# Sequence variants of a minibinder against a DUF3224 domain-containing protein

The target was a DUF3224 domain-containing protein from Actinomycetes.

Target sequence: MTSLTATFTVDLTPAEILTGAADCFDLVKAWSGALEGTSRGVMLTAGDPASGSASYVATELFEGSLDGREGTLVLQQLGTMTDGDPTLQYVIAPGSGTGALAGVTGALMIGTIDDDGHHEVTIELT

Starting binder sequence: NKVKFSREQIEEQVKILARENGLKPTKRRVEKIAANTEMLVKRAGGVVSLQDLRNIIEFIIFLGKKMQ

Predicted starting complex, target first:
């Protein structure tokens, strides 16, 4: 089992969605550590945040390097909050890698956030 | 009961909930969470209870913990 670490900062900006089925945010992340580069994508939310139960999915294109390997990856999330209790899946979409990252798969686990907003992330490659 | 919260009232709740979630309530963080909260409050009809407001803020913080 190989475990790598990285950090990111992120900006969320409200965005328009044509369907009206979800709220939409544009996301941008800056990555440092084992992932070095940026990711950009969208987050879609559903449910009833006012009641404490809601969810989101996100997809983001990472451009840069992973542990020195240059290319791109698509990262995807499903986050849920049920009665205030959160869960998260955060993965490298299989088959999404380009360049030196072709064939890379794995999962990400977000840990603590420091005072400057850096999210600590553990990456497990498979 | 549902009320229309001012931006200042929303920011006060944001500071409280950020601290409870282990986040330093910097000006930039409070402003961004408050702006996203206002958007969701507007989409919920513009008036909410205090508990509704706090739940919305917790959801925005949850989004930010994964995306901030």
């Amino acid at each position: 089992m190989t475990s790598l670490t990285a950090t990111f900062t992120v900006d969320l900006t409200p965005a328009e969605i044509l369907t009206g089925a979800a709220d939409c945010f544009d996301l941008v992340k800056a990555w440092s550590g084992a992932l070095e580069g940026t990711s950009r994508g969208v987050m879609l939310t559903a449910g009833d945040p006012a009641s404490g139960s809601a969810s989101y999915v996100a997809t983001e294109l990472f451009e840069g390097s992973l542990d020195g390997r240059e290319g791109t990856l698509v990262l995807q999330q499903l986050g849920t909050m049920t009665d205030g209790d959160p869960t998260l899946q955060y993965v490298i979409a299989p088959g999404s890698g380009t360049g030196a990252l072709a064939g890379v798969t794995g999962a990400l686990m977000i840990g603590t956030i420091d005072d400057d907003g850096h999210h600590e992330v553990t990456i497990e490659l498979t | 009961n549902k009320v229309k919260f001012s931006r200042e009232q929303i920011e006060e709740q944001v500071k409280i909930l950020a601290r409870e979630n282990g986040l330093k309530p910097t000006k930039r963080r409070v402003e961004k969470i408050a702006a996203n909260t206002e958007m969701l409050v507007k989409r919920a009809g513009g008036v909410v209870s205090l508990q509704d407001l706090r739940n919305i803020i917790e959801f925005i913080i949850f989004l930010g913990k994964k995306m901030q």

All structures and outcomes described here came from computational prediction, and none was measured in an assay.

## 1. Leu40Lys, Phe62Gly, Lys65Tyr, Gln68Asp

The starting binder was the first template, meaning the best design so far. Its Leu40 touched target Asp23, Phe62 lay against target Tyr56, Gly79, Thr80, Met81 and Pro86, and Lys65 met target Ile113 and His119. Gln68 had no steady partner.

Predicted affinity fell sharply, and the mutant could not be placed reliably. Losing the Phe62 ring was a plausible cause, although no change was isolated.

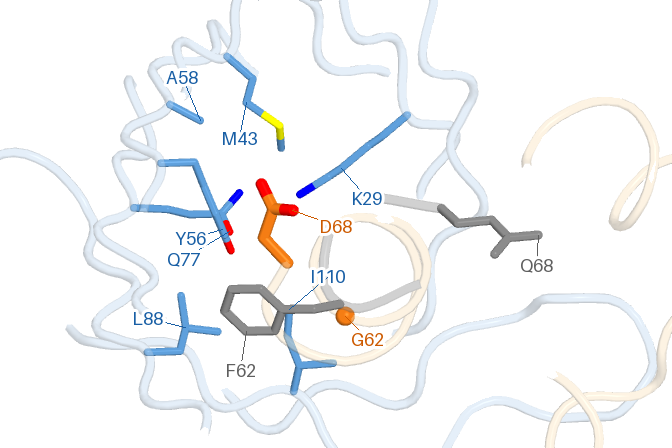
Gln68Asp and Phe62Gly on the template's pose near target Lys29, Tyr56 and Leu88, with old side chains gray, new ones orange and target residues blue. Dashes in these pictures mark polar contacts in a single prediction; some don't hold up in repeat predictions, and the text doesn't count them.

## 2. Lys32Val, Asn55Ser, Ile56Lys, Gln68Leu

In the template, Lys32 formed a salt bridge with target Asp11, while Asn55 and Ile56 held the target's Pro49–Gly52 segment. Gln68 made no lasting contact.

The predicted effect was negative. No dependable pose emerged, but a charge beside nonpolar target Pro49 and Ala50, or the lost salt bridge, may have been costly.

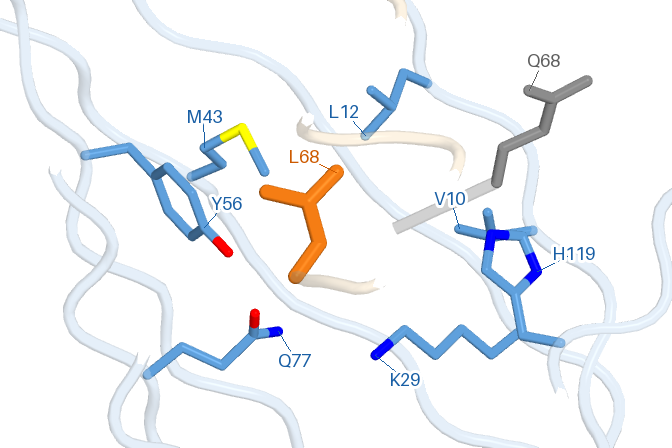
Gln68Leu on the template's pose, near target Val10, Leu12 and His119.

## 3. Lys66Asn

Lys66, late in the binder's third helix, rested against target Tyr56, Leu88 and Ile110.

With asparagine there, computed binding went up, and this mutant became the template. Asn66 hydrogen-bonded to target Tyr56 and still touched Ile110. A short, neutral amide probably suited these largely nonpolar surroundings better than a long, charged chain.

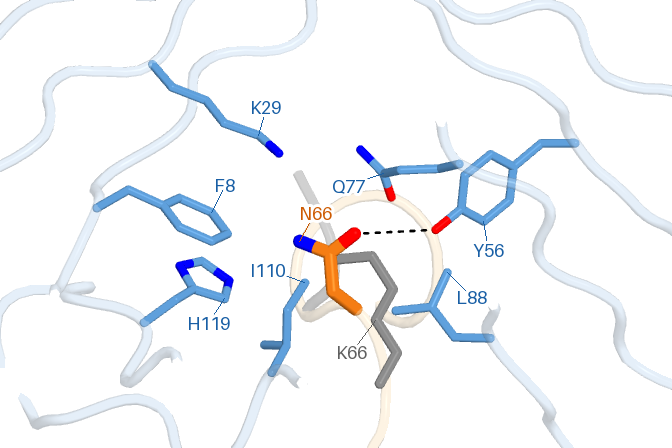
Lys66Asn among target Tyr56, Leu88 and Ile110.

## 4. Asn36Met

Asn36, in the binder's second helix, hydrogen-bonded to the backbone of target Leu12 and touched Pro14 and Phe25.

Methionine was predicted to be beneficial and was carried forward. Met36 lay against target Phe25, while binder Arg43 lost contact with target Ile17. Hydrophobic packing on the aromatic ring apparently outweighed the lost hydrogen bond.

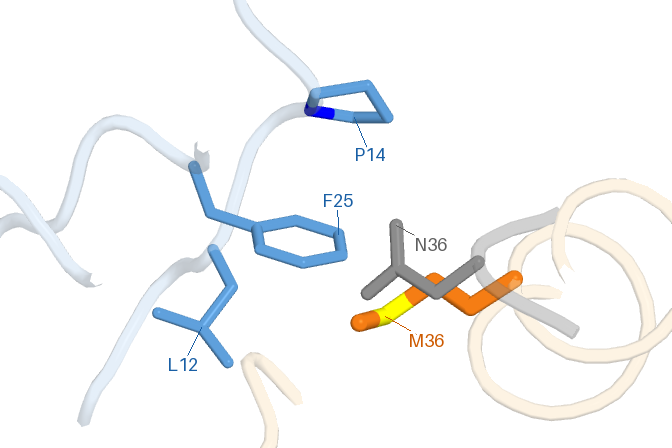
Asn36Met beside target Leu12, Pro14 and Phe25.

## 5. Lys24Arg, Asn55Lys

Binder loop residue Lys24 grazed target Asp115. Asn55 hydrogen-bonded to the backbone of target Ala50 and also touched Gly52.

Computed binding went down steeply. Arg24 remained marginal, and Lys55 touched target Ala50 and Ser51 without the hydrogen bond. That loss seemed the likelier cause, even though binder Lys32 gained a bond to the backbone of target Leu12.

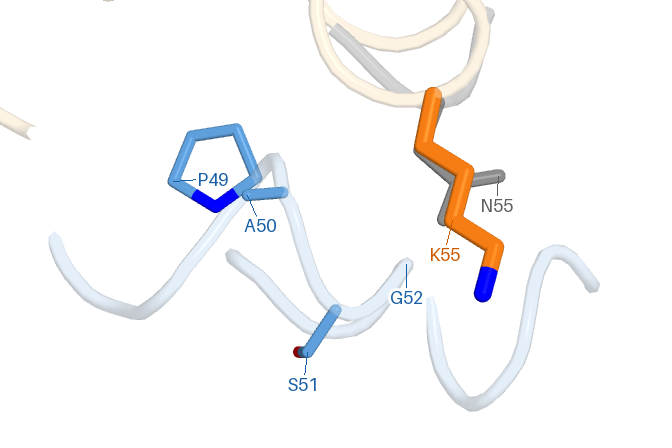
Asn55Lys beside target Pro49, Ala50, Ser51 and Gly52.

## 6. Leu23Ala, Gln51Met, Phe59Tyr, Lys65Gln

Binder Leu23 contacted target Ile113, and Phe59 sat among target Thr45, Pro49, Ala54, Ser55 and Met81. Gln51 and Lys65 only brushed target Ala50 and His119, respectively.

The combination was predicted to be deleterious. Tyr59 and Gln65 hydrogen-bonded to the target backbone at Ser55 and Leu12, but Tyr59 left Thr45, Ala23 left Ile113, and Met51 had no steady partner. The new bonds may not have repaid the lost packing.

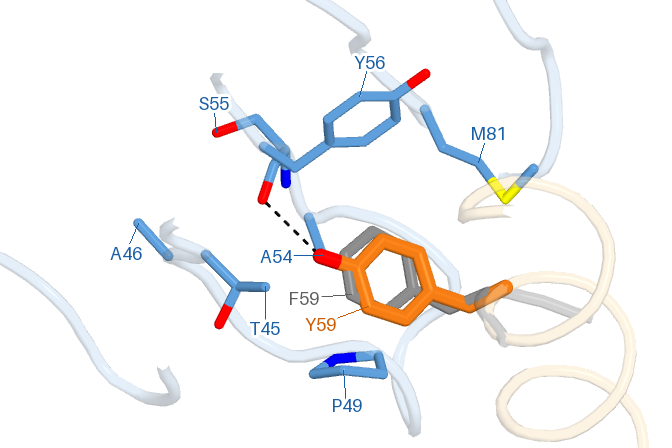
Phe59Tyr among target Thr45, Pro49, Ser55 and Met81.

## 7. Ile56Phe, Phe59Val

Both changes lay in the binder's third helix, where Ile56 covered target Pro49 and Ala50 and Phe59 filled the adjoining site between target Thr45 and Met81.

The predicted effect was strongly negative, with no trustworthy placement of the binder. Valine may have underfilled one site while phenylalanine crowded the other.

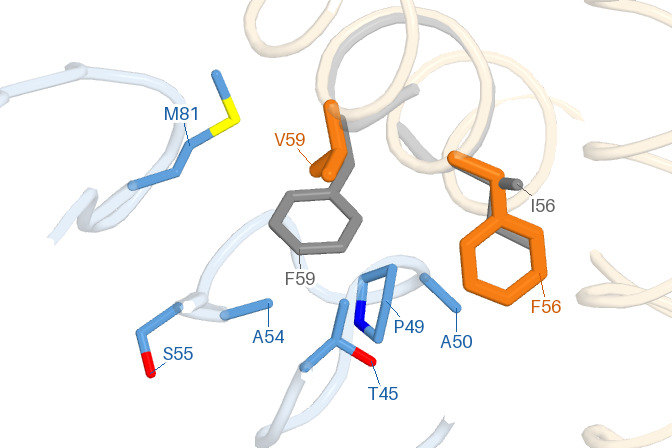
Ile56Phe and Phe59Val on the template's pose, near target Thr45, Pro49, Ala50 and Met81.

## 8. Asn66Val

In the current template's model, Asn66 made a backbone-to-backbone hydrogen bond with target Val10.

Predicted affinity fell. Val66 made only glancing contacts, including with target Tyr56, Gln77 and Ile110. Valine lacks a polar side chain and is poorly suited to helices, and either property could have mattered.

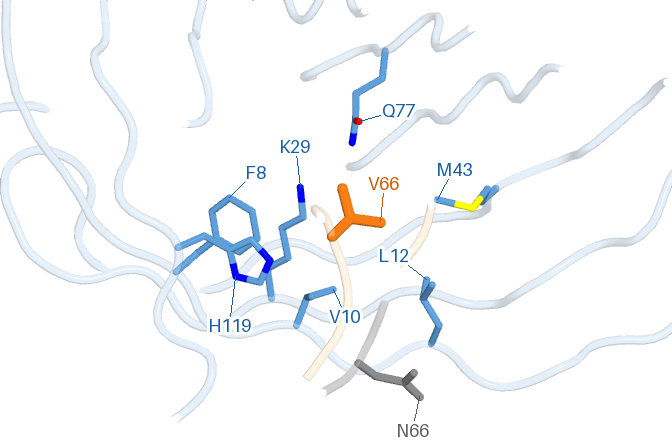
Asn66Val near target Val10, Gln77 and His119, with the template laid onto the mutant's pose.

## 9. Lys24Met, Arg43Lys, Ile56Phe, Leu63Arg

Binder Lys24 skimmed target Asp115, Arg43 formed a salt bridge with target Asp23, and Ile56 touched target Pro49 and Ala50. Leu63 lay on target Met43, Thr45 and Tyr56.

This mutant was predicted to be highly deleterious, and its pose was uncertain. Putting a charged arginine on the mostly nonpolar surface under Leu63 was one likely liability.

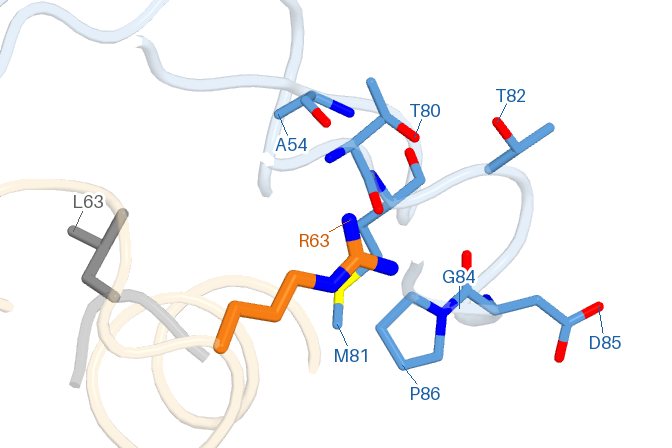
Leu63Arg on the template's pose, with target Ala54, Met81 and Pro86.

## 10. Asn55Trp, Phe59Ile, Leu63Val, Gln68His

Along the binder's third helix, Asn55 bonded to the backbone of target Ala50, while Phe59 and Leu63 covered the surface around target Thr45. Terminal Gln68 touched target Thr9.

Computed binding went far down, and no reliable complex was obtained. Removing the amide while shrinking two hydrophobic side chains probably spoiled the fit of this helix face.

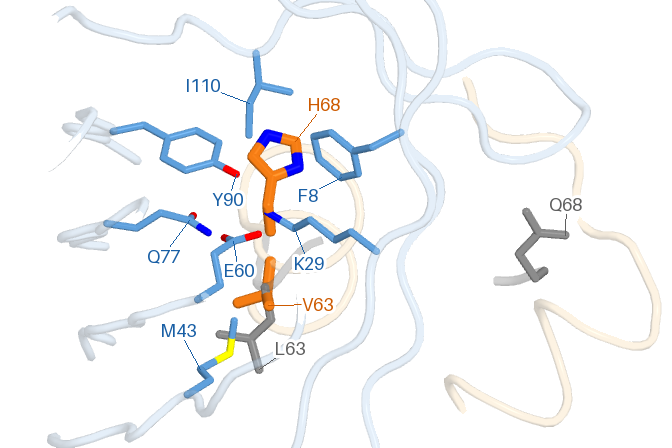
Gln68His and Leu63Val on the template's pose, with target Phe8, Met43 and Gln77.

## 11. Lys24Arg, Ile60Val, Leu63Ile, Gln68Leu

Binder Lys24 scarcely reached target Asp115, and Ile60 had no steady partner. Leu63 contacted target Met43, Thr45 and Tyr56, and Gln68 met target Thr9.

Predicted affinity rose, and all four changes entered the template. Arg24 and binder Arg29 formed salt bridges with target Asp115. Ile63 retained target Met43 and Tyr56, Val60 stayed unengaged, and Leu68 lay against target Leu12 with its backbone bonded to His119. Charge pairing and terminal packing may both have contributed.

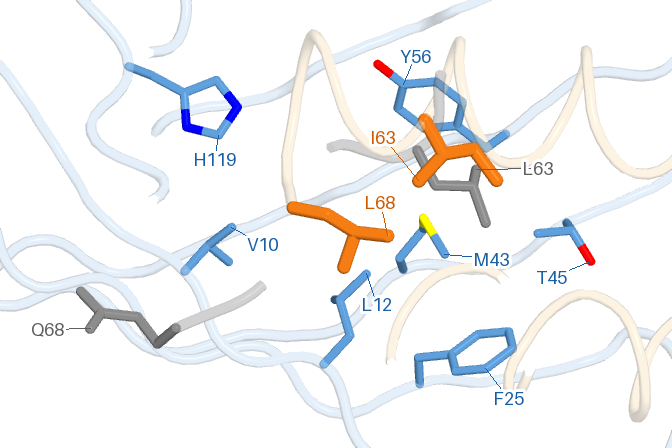
Leu63Ile and Gln68Leu among target Leu12, Met43, Tyr56 and His119.

## 12. Phe62Asp, Leu68Met

Binder Phe62 covered target Tyr56, Gly79 to Met81, and Pro86. Leu68 engaged target Leu12 and His119.

A large fall in predicted affinity followed. The binder shifted, leaving Asp62 just grazing target Met81, while Met68 touched target Val10 and Leu12. As mutant 1 also suggested, position 62 probably needed a large nonpolar group.

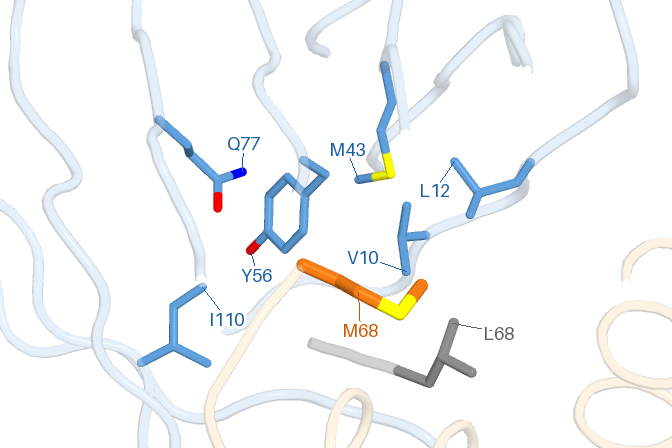
Leu68Met near target Val10, Leu12 and Tyr56, with the template laid onto the mutant's pose.

## 13. Asn66Leu, Met67Gln

Binder Asn66 hydrogen-bonded to target Tyr56 and touched Leu88. Met67 nestled among target Leu27, Met43, Tyr56 and Ala58.

Together the changes had a negative predicted effect. Leu66 touched target Leu88 and Ile110 without the hydrogen bond, and Gln67 kept only target Met43 and Tyr56. Reversing the polar and nonpolar character of these neighbors likely matched the target less well.

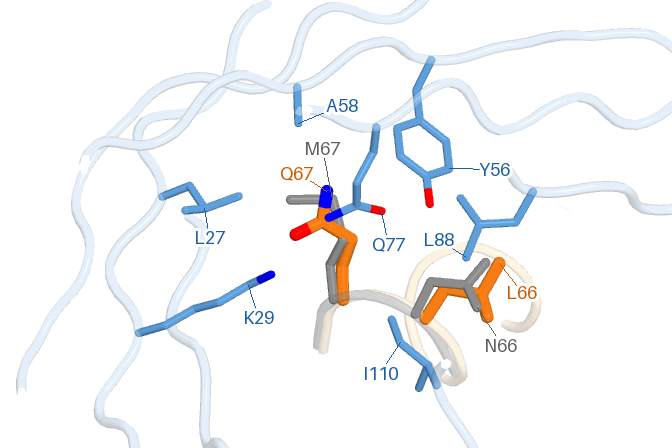
Asn66Leu and Met67Gln among target Leu27, Tyr56, Leu88 and Ile110.

## 14. Leu68Glu

The binder's terminal Leu68 leaned on target Leu12 and bonded through its backbone to His119.

Computed binding went down. Glu68 preserved that bond but touched target Val10 instead of Leu12, and binder Arg29 lost its salt bridge to target Asp115. This nonpolar patch seemed to prefer leucine to a carboxylate.

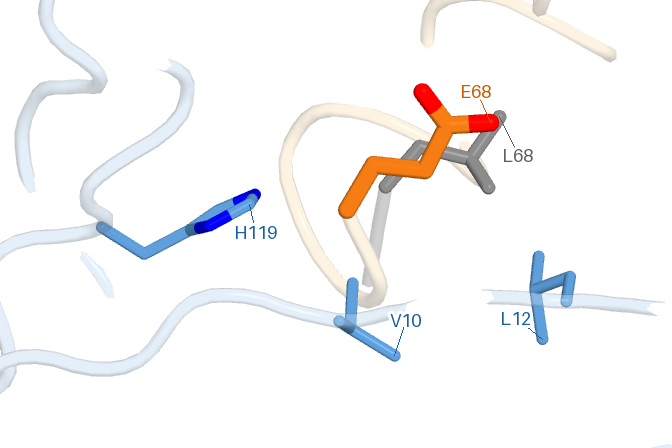
Leu68Glu beside target Val10, Leu12 and His119.

## 15. Val14Leu, Arg24Lys, Met39Phe, Leu68Gln

Val14, in the binder's first helix, had no stable target contact. Arg24 paired with target Asp115, Met39 touched target Pro14 and Phe25, and Leu68 met target Leu12 and His119.

The set was predicted to be deleterious. Phe39 added target Asp23, Gln68 moved to target Thr9 and Val10, and Leu14 stayed unengaged. Neither Lys24 nor binder Arg29 paired with target Asp115, which, with the lost leucine packing, could explain the decline.

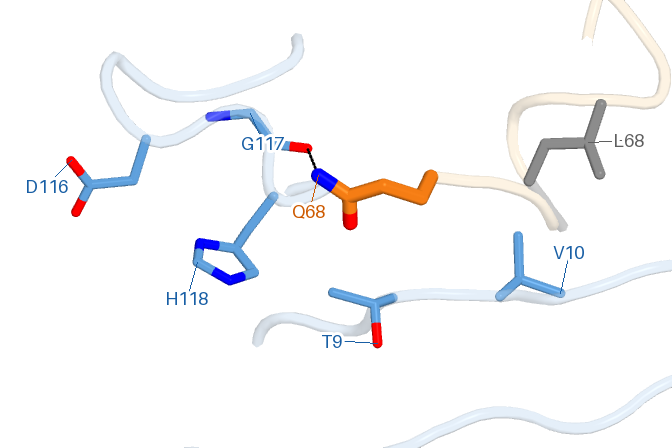
Leu68Gln near target Thr9 and Val10, with the template laid onto the mutant's pose.

## 16. Thr26Tyr, Ile63Trp

Binder loop residue Thr26 lightly touched target Asp115, and Ile63 sat on target Met43 and Tyr56.

Predicted affinity dropped markedly. Tyr26 only skimmed the target's Asp115 loop, while Trp63 met target Thr45, Ser55 and Tyr56 in a shifted pose. The bulky indole probably displaced the helix, since binder Phe59 lost target Thr45.

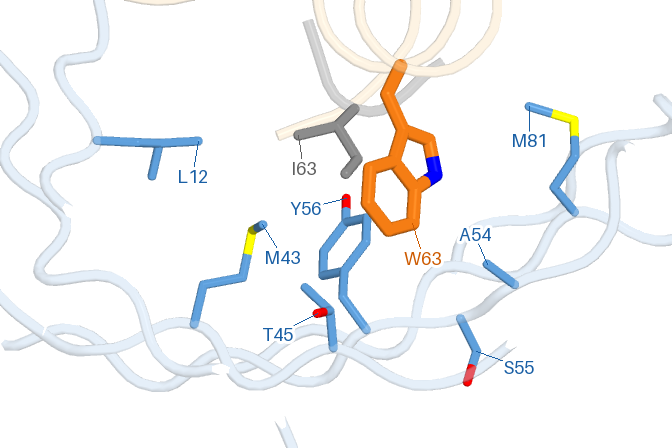
Ile63Trp among target Met43, Thr45, Ser55 and Tyr56.

## 17. Arg24Asn, Leu40Phe

Binder Arg24 formed a salt bridge with target Asp115. Leu40, in the second helix, was only loosely in touch with target Asp23, Thr45 and Pro49.

The predicted effect was positive, and both changes were kept. Phe40 settled against target Thr45 and Pro49, Asn24 hydrogen-bonded to target Asp115, and binder Thr26 closed in on the same aspartate. The ring plausibly filled a gap left by leucine, though neither change was tested alone.

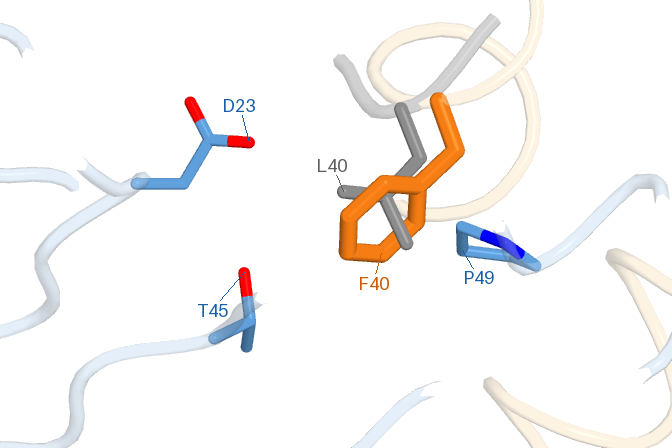
Leu40Phe beside target Asp23, Thr45 and Pro49.

## 18. Asn66Gln

Binder Asn66 hydrogen-bonded to target Tyr56 and contacted Ile110.

Lengthening it by one methylene lowered predicted affinity. Gln66 lay against target Tyr56 and Leu88 without the hydrogen bond, suggesting that the amide's reach mattered as well as its polarity.

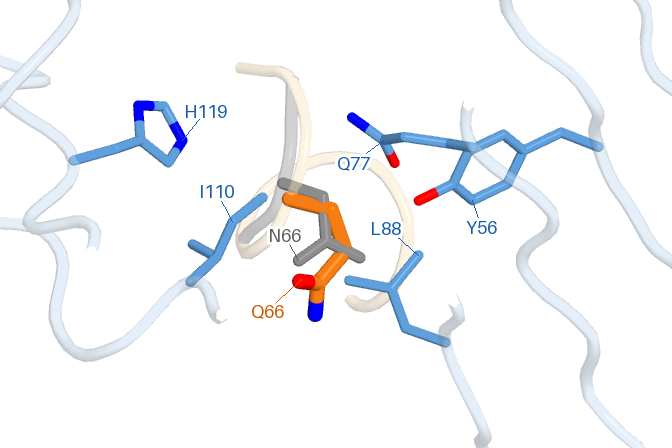
Asn66Gln among target Tyr56, Leu88 and Ile110.

## 19. Ile56Met

Binder Ile56 rested on target Pro49 and Ala50.

Methionine was predicted to be deleterious. It kept the same partners, so its own contacts did not explain the result. Binder Phe40 lost target Thr45, perhaps reflecting disturbed packing nearby.

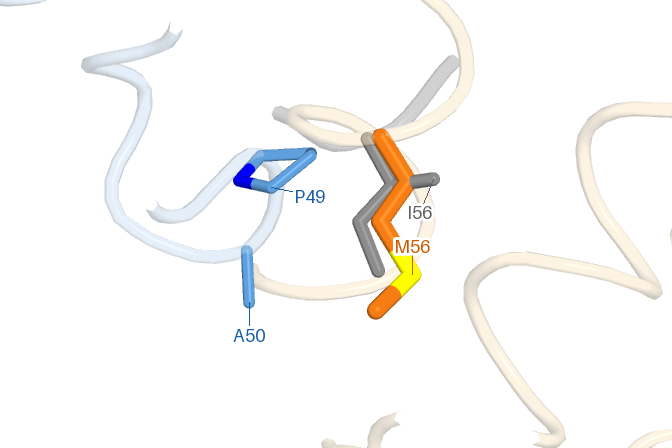
Ile56Met beside target Pro49 and Ala50.

## Final design and target preferences

Mutant 17 was the best design, with far better predicted binding than the start. It carried Lys24Asn, Asn36Met, Leu40Phe, Ile60Val, Leu63Ile, Lys66Asn and Gln68Leu.

Final binder sequence: NKVKFSREQIEEQVKILARENGLNPTKRRVEKIAAMTEMFVKRAGGVVSLQDLRNIIEFVIFIGKNML

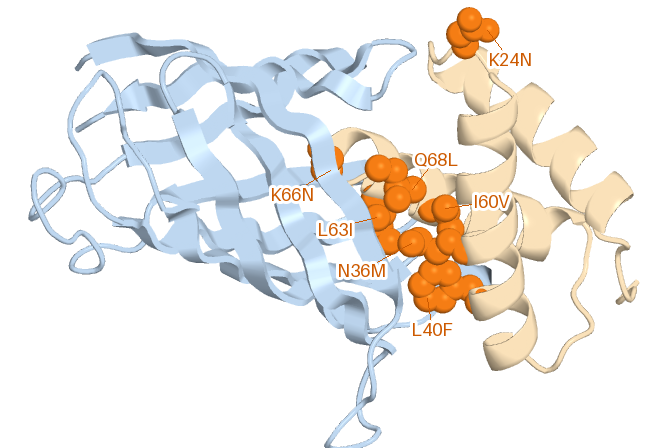
The whole final complex, with the target pale blue, the binder pale orange and side chains differing from the start as orange spheres.

The predictions favored a closely fitted hydrophobic face on the binder's third helix: Ile56 on target Pro49 and Ala50, Phe59 between target Thr45 and Met81, Phe62 between target Tyr56 and Pro86, and a medium aliphatic residue at 63 on target Met43. Met67 and Leu68 extended this face to target Leu12. From the second helix, Met36 covered target Phe25 and Phe40 reached target Thr45 and Pro49.

The favored polar residues had specific partners. Binder Asn55 bonded to the backbone of target Ala50, Asn66 to target Tyr56, Arg43 to target Asp23, and Asn24 and Arg29 to target Asp115.

Single changes gave the firmest predicted preferences: methionine over asparagine at binder position 36, isoleucine over methionine at 56, asparagine over lysine, valine or glutamine at 66, and leucine over glutamate at 68. With less certainty, because other changes came along, the predictions argued against replacing Asn55, shrinking Phe59 or Phe62, introducing charge into the hydrophobic face, or placing a residue as bulky as tryptophan at 63.